The chemical problem at this site was how to cover an exposed patch of aromatic and aliphatic side chains while accommodating the charges and polar backbone around it. The target was a GRAM domain-containing protein from Shewanella mangrovi, and the binder was a helical miniprotein of 76 residues. All structures and binding outcomes here were computed, not measured.

The target sequence was: MNMELRDGEKIVKEGPANLQRGIEAVGGKLFLTTQRLVFTSHKFNVQTGSTNIEVKNIQSCQPRWTKFLGVIPLIPNSLAVLATDGKEYCFVLYGREKWAAEIEAQKNA

The starting binder was: SQAAMFMKAAKAAVKLIRKRFGLESIAPGSDDESPLKKVDEEAFLEFHTEITDLVRNGEPAKVYAQIEAEIAKLDQ

The predicted pose of the binder on its target:
């Protein structure tokens, strides 16, 4: 899904990120809106589309070390977003404390 | 084994990457992001995407050489 906003939905924060998928770190942009956390991958050789997580379905955000190729700790710049259905999304990004704070703010709004 | 060679190459690659970006000072298990401030965030994220895609599509025996070559491009 492209970043097409719903009625009354506003973008709160956006920035470049990777979505960790096993060995691959998929490049794209992360958007936080008043309703959703949306990751849109770049269109080159993309095997996945947009990832949408309703903010009310986010259970927690945890800082993590980015694991190179999914296995070797590299640097501490990942944020793990745990959804209420048990699925976990690992984003590689900068300013993870601010991202986490903004996500919690929207989740509780 | 192929798995053992891959892991050895991946560990060596992490060492090279951390050195190239000046991030060796970040202690294992640290949550401190302050050393990351000196790194161009878009450049790192782009490099990370490119290198993981190259490794995913390449041969395990060539992982370290591929990473080394990509790091050398950053010195241009």
């Amino acid at each position: 899904m492209n970043m097409e906003l719903r009625d009354g939905e506003k973008i709160v924060k956006e920035g470049p990120a990777n979505l960790q998928r096993g060995i691959e770190a998929v490049g794209g942009k992360l958007f936080l809106t008043t309703q959703r956390l949306v990751f849109t991958s770049h269109k080159f050789n993309v095997q996945t589309g947009s990832t949408n997580i309703e903010v009310k379905n986010i259970q927690s955000c945890q800082p993590r070390w980015t694991k190179f190729l999914g296995v070797i700790p590299l640097i501490p710049n990942s944020l793990a977003v745990l959804a209420t259905d048990g699925k976990e999304y690992c984003f590689v990004l900068y300013g993870r404390e601010k991202w986490a704070a903004e996500i919690e703010a929207q989740k509780n709004a | 084994s192929q798995a053992a060679m891959f892991m050895k190459a991946a560990k060596a690659a992490v060492k090279l990457i951390r050195k190239r970006f000046g991030l060796e000072s970040i202690a294992p298990g640290s949550d401190d992001e302050s050393p990351l401030k000196k790194v161009d965030e878009e450049a790192f994220l782009e490099f990370h995407t490119e290198i993981t895609d190259l490794v995913r599509n390449g041969e395990p025996a060539k992982v370290y050489a591929q990473i080394e070559a990509e790091i050398a491009k950053l010195d241009q």

The binder's first and third helices flanked target F68, while its loop and short second helix ran past target W65, I75 and R96. Each design was made from, and compared with, the best so far, the incumbent.

With L to R at position 36, the binder was expected to bind far less tightly. This leucine in the second helix had rested against target I75 and N77, and the mutant gave no reliable model of the complex. A charge probably suited that partly greasy spot poorly.

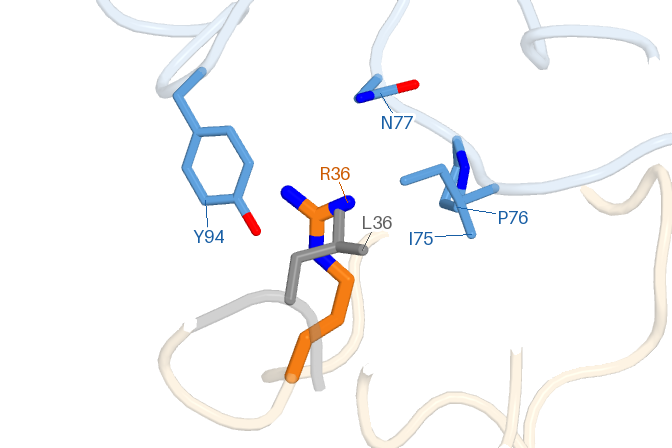
L to R at position 36 near target I75, P76, N77 and Y94, with the old side chain gray, the new one orange and target residues blue. The close-ups each come from a single predicted structure, whose polar contacts are dashed; the description keeps to bonds found in a majority of the models.

After P to G at position 28 and D to I at position 53, the complex was predicted to form much less readily. Binder P28 had only grazed target W65, and D53 had sat near the like-charged target E24. No dependable pose emerged. Glycine may have loosened the loop, outweighing any relief from repulsion, but the mutations were not separated.

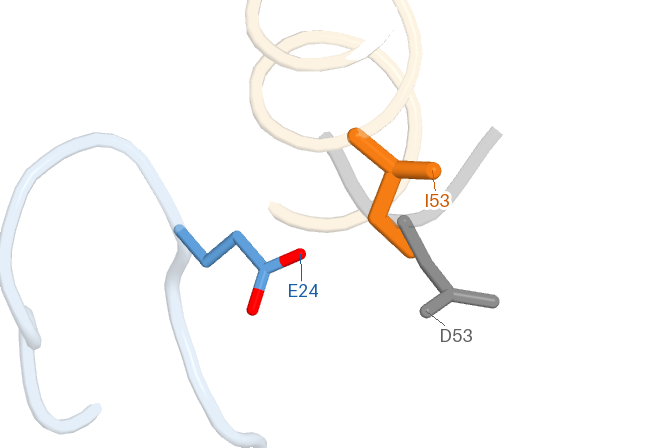
D to I at position 53, beside target E24.

For I to R at position 17, predicted engagement with the target faded sharply. The isoleucine, in the first helix, had touched target F68 and L74. The mutant could not be placed with confidence, plausibly because those side chains offered a charge no partner.

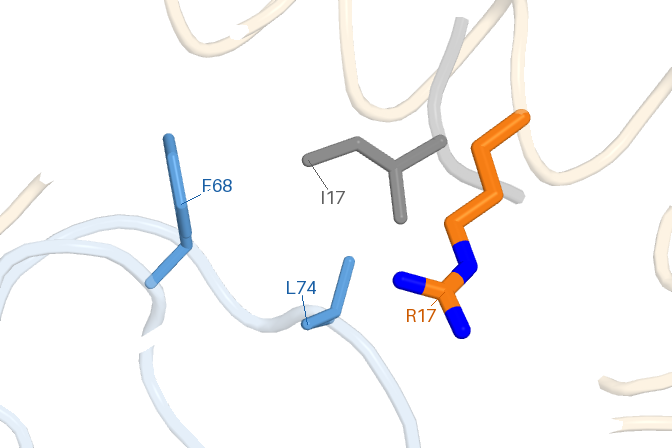
I to R at position 17, laid onto the earlier design's pose, with target F68 and L74.

What P to S at position 28 and S to R at position 30 did to modelled binding was weaken it. Neither new loop residue kept a steady contact, and the backbone hydrogen bond from position 30 to target W65 disappeared. Binder I26 also left W65, and E33 lost its salt bridge to target R96, suggesting that the loop had shifted.

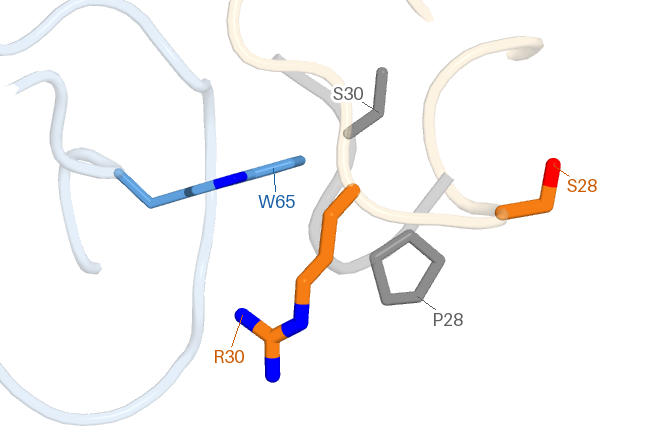
S to R at position 30 and P to S at position 28, near target W65.

With R to A at position 18 and E to R at position 41, the binder was expected to hold far less tightly. Binder R18 had lain against target L74 and hydrogen-bonded to its backbone, which an alanine side chain cannot do, while E41 had touched target Y94. With no credible pose, either mutation could have been responsible.

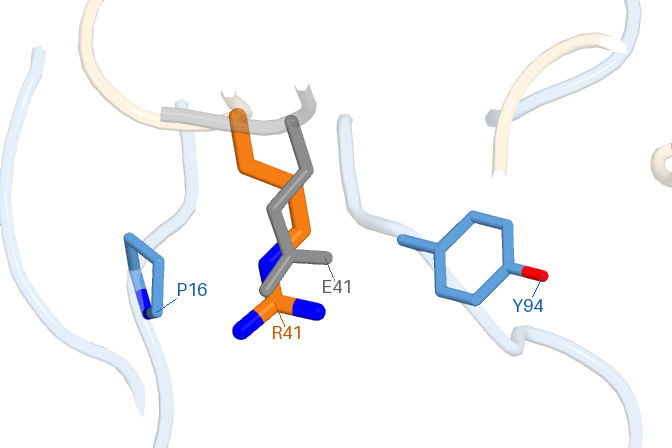
E to R at position 41, with target P16 and Y94.

After H to F at position 48, the complex was predicted to form more readily, and this design became the incumbent. The histidine, in the third helix, had hydrogen-bonded to target N18 and touched A25 and F68. Phenylalanine gave up that bond, kept the packing and reached target T66 and L74, while binder A10 and A13 settled against F68. Some contacts lapsed elsewhere, but a nonpolar ring apparently suited this hydrophobic neighborhood better.

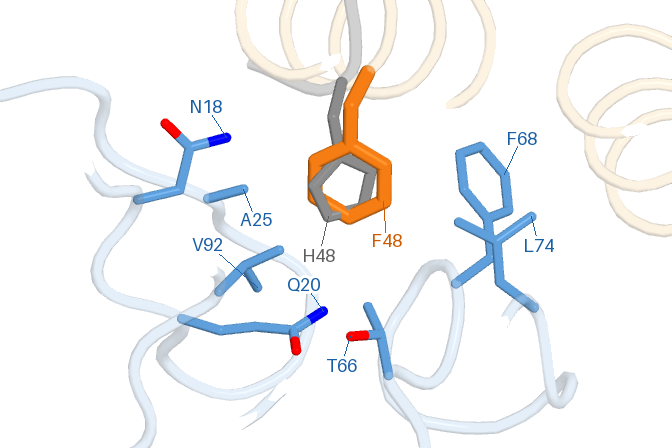
H to F at position 48, among target N18, A25, T66, F68 and L74.

For L to Q at position 45 and R to Q at position 56, predicted engagement fell steeply. Both glutamines found hydrogen bonds to target backbone. However, position 45 lost its packing on target P16 and V92, and position 56 lost its salt bridge to target E24. The new bonds apparently did not repay those losses.

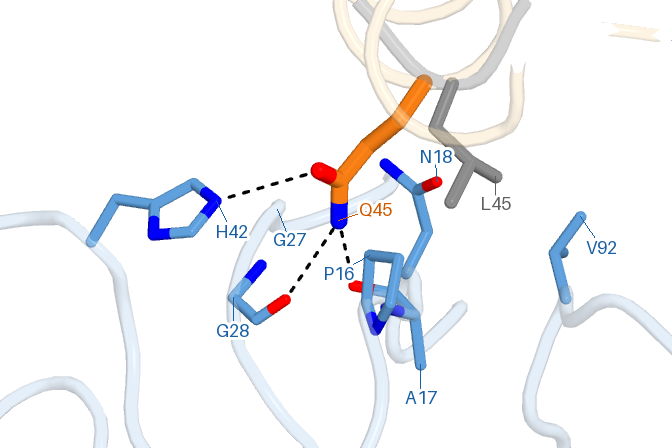
L to Q at position 45, with target P16, A17, N18, G27, G28 and V92.

What V to I at position 14 did to modelled binding was weaken it greatly. Both side chains touched target F68, I72 and L74, although binder L36 lost target I75 elsewhere. The contacts hardly explained so large an effect; perhaps the extra carbon crowded a snug fit.

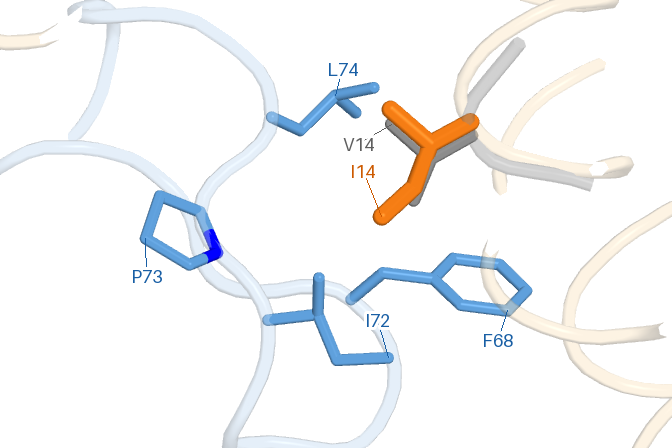
V to I at position 14, against target F68, I72 and L74.

With E to F at position 42 and F to S at position 44, the binder was expected to bind much more loosely. Binder E42 had touched target P16, and F44 had packed against target I75 and Y94. No trustworthy pose remained. Serine might have left a cavity, though the new ring at 42 could also have interfered.

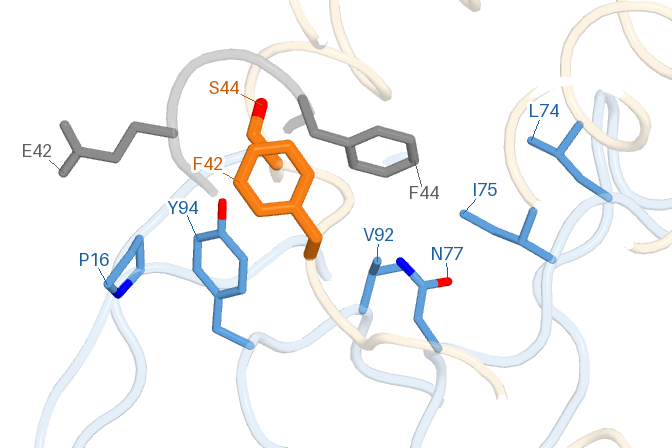
F to S at position 44 and E to F at position 42, near target P16, I75 and Y94.

After F to L at position 6 and I to E at position 26, the complex was predicted to form far less readily. Leucine scarcely reached target L69, where phenylalanine had packed, and glutamate abandoned the isoleucine's contacts with target W65, I75 and P76. Despite gains elsewhere, binder A13 and I17 also left target F68. Lost nonpolar cover was a plausible cause.

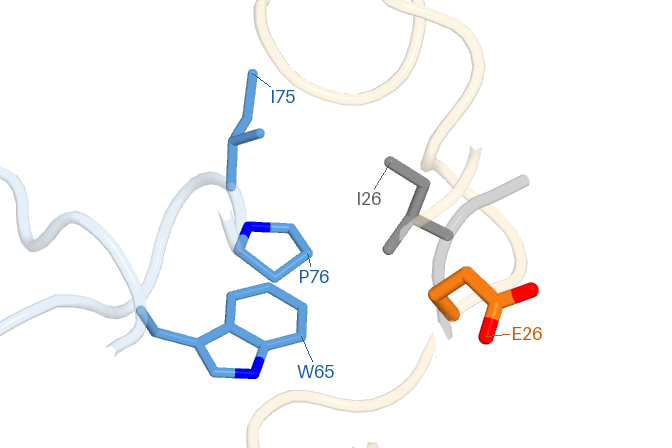
I to E at position 26, with target W65, I75 and P76.

For R to Y at position 56, predicted engagement declined. Arginine had touched target I23, E24 and L69 and formed a salt bridge with E24, whereas tyrosine kept only I23. As with the earlier glutamine, this suggested that the positive charge mattered.

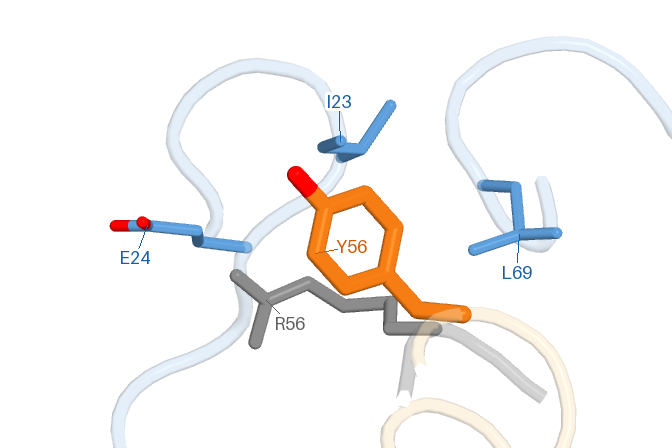
R to Y at position 56, with target I23, E24 and L69.

What L to Y at position 45 did to modelled binding was weaken it severely. Tyrosine reached target L93 and Y94, hydrogen-bonding to the latter's backbone, but lost leucine's packing and backbone hydrogen bond with target N18. Binder I26 and L36 also slipped off target I75. The larger ring may have pushed the partners out of register.

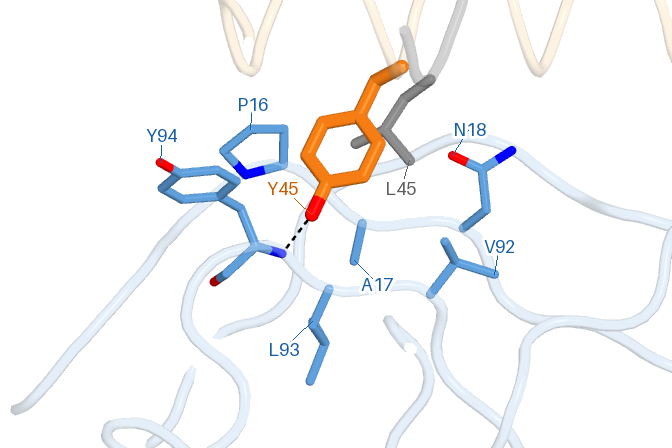
L to Y at position 45, among target P16, A17, N18, V92, L93 and Y94.

With I to W at position 26 and E to P at position 41, the binder was expected to bind less tightly. Tryptophan kept target I75 and P76 but lost W65, and proline kept target Y94 but lost P16. Either a bulky ring in the loop or a constrained backbone in the third helix could have accounted for this.

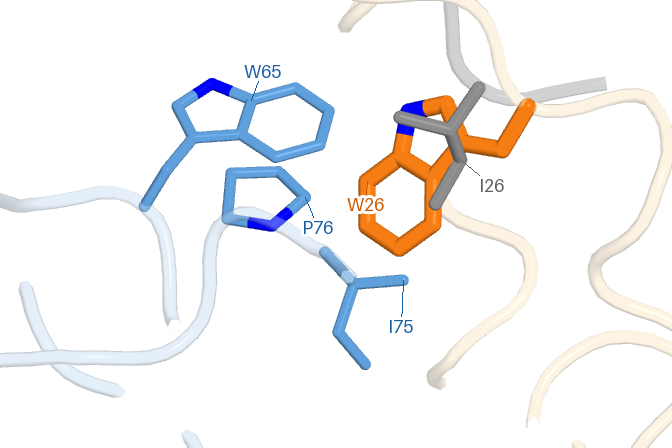
I to W at position 26, near target W65, I75 and P76.

After G to E at position 29 and K to E at position 37, the complex was predicted to form about as readily, so the incumbent stayed. Position 29 still only brushed target W65, and position 37 had no steady contact before or after. The new charges probably remained in solvent.

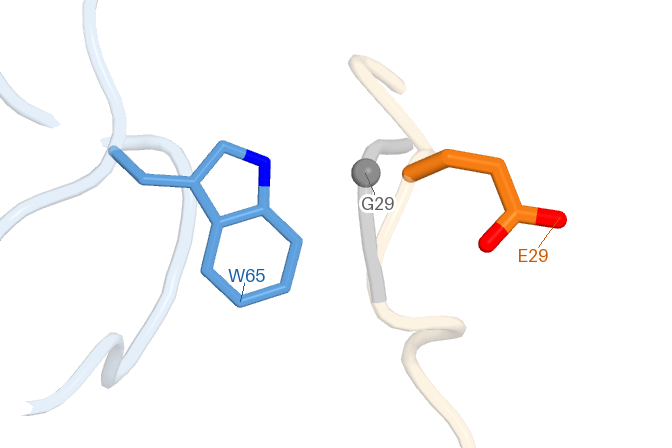
G to E at position 29, near target W65.

For K to A at position 8 and I to V at position 26, predicted engagement intensified, and both mutations were carried forward. Position 8 made no lasting target contact in either form. Valine kept target W65 and P76 but released I75, while binder L36 gained P76. A smaller side chain may have let the loop settle, or alanine may have steadied the first helix.

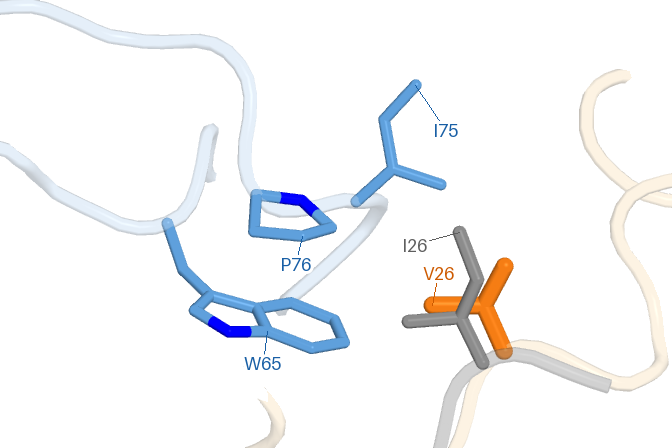
I to V at position 26, with target W65, I75 and P76.

What F to Y at position 47 and T to V at position 49 did to modelled binding was strengthen it, giving a new incumbent. Neither ring at 47 touched the target steadily. Valine traded threonine's hydrogen bond to target N18 for packing on A25, while binder F48 gained target Q20 and L36 lost P76. A methyl may have suited this spot better than a hydroxyl, though the valine was never tested alone.

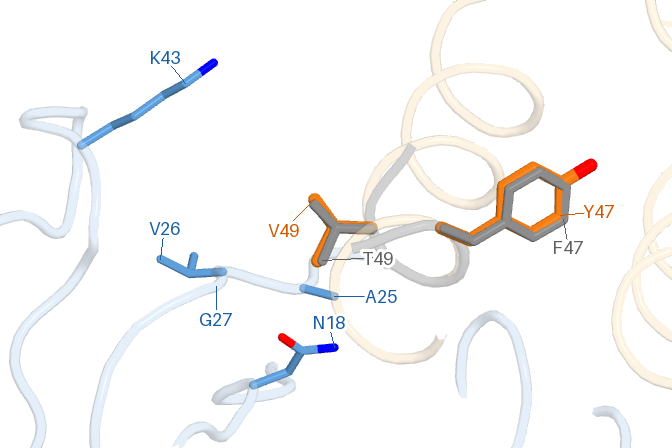
T to V at position 49 and F to Y at position 47, near target N18, A25, V26 and G27.

With V to I at position 39, the binder was expected to bind about as tightly, and the mutation was not kept. Both loop residues rested on target Y94, while binder L36 exchanged Y94 for P76. Here there seemed to be room for an extra carbon but no reward.

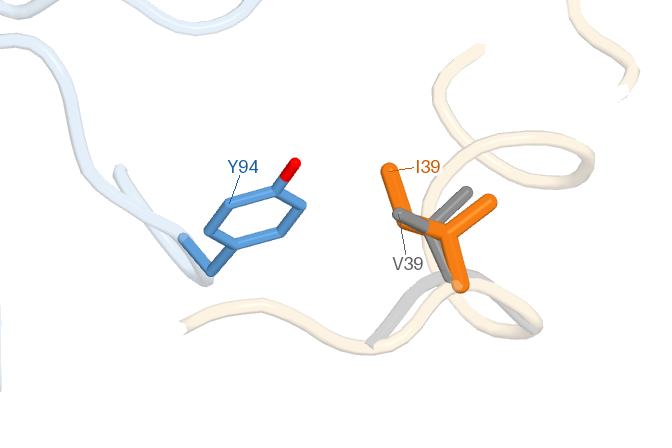
V to I at position 39, against target Y94.

After K to R at position 11 and V to Y at position 55, the complex was predicted to form much less readily. Arginine hardly met target I72, where lysine had packed. Tyrosine touched target F68 and L69 just as valine had, so crowding was possible, but the contacts did not establish it.

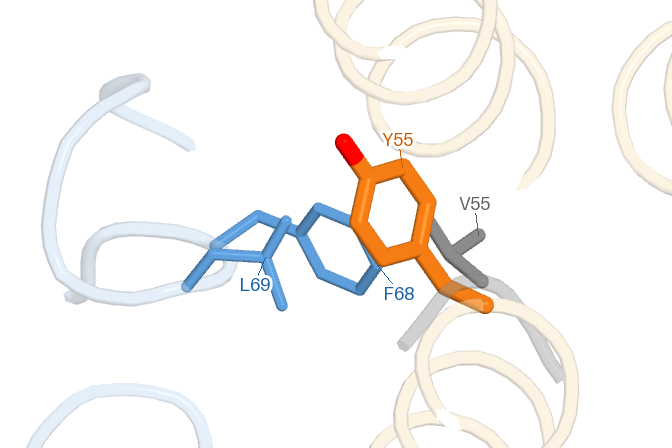
V to Y at position 55, with target F68 and L69.

For A to L at position 27 and G to L at position 29, predicted engagement faded. Both loop positions only skimmed target W65 before and after, which left the result unexplained. Since glutamate at 29 had been tolerated in an earlier pair, losing glycine alone seemed an unlikely cause.

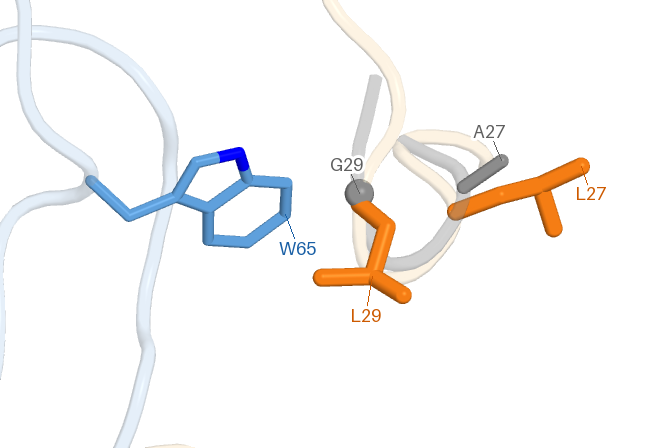
A to L at position 27 and G to L at position 29, near target W65.

The best design overall carried K to A at position 8, I to V at position 26, F to Y at position 47, H to F at position 48 and T to V at position 49. It was predicted to bind far better than the start, with a confidently modelled interface.

Its sequence was: SQAAMFMAAAKAAVKLIRKRFGLESVAPGSDDESPLKKVDEEAFLEYFVEITDLVRNGEPAKVYAQIEAEIAKLDQ

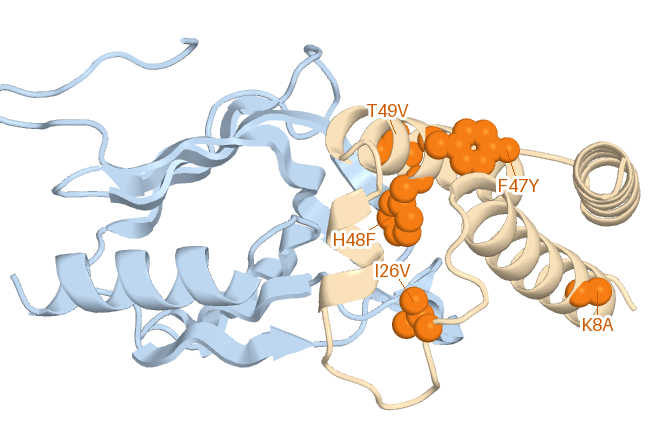
The final complex, with the target pale blue, the binder pale orange and side chains that differ from the start as orange spheres.

The predictions favored a closely fitted nonpolar surface around target F68, I72 and L74, with binder V14, I17 and an aromatic F48 at its center. They favored leucine at 36 against target I75, and at 45 against the target strands. Paired mutations gave weaker support for phenylalanine at 44 and valine at 26, 49 and 55. At the rim, the favored designs kept binder R56 paired with target E24, R18 bonded to the backbone of target L74, and a loop that met target W65 and brought binder D31 and E33 to target R96. The predictions argued against charges in the hydrophobic contacts, extra bulk at 14 or 45, replacing P28 in the pairs tried, and giving up nonpolar packing to gain a hydrogen bond.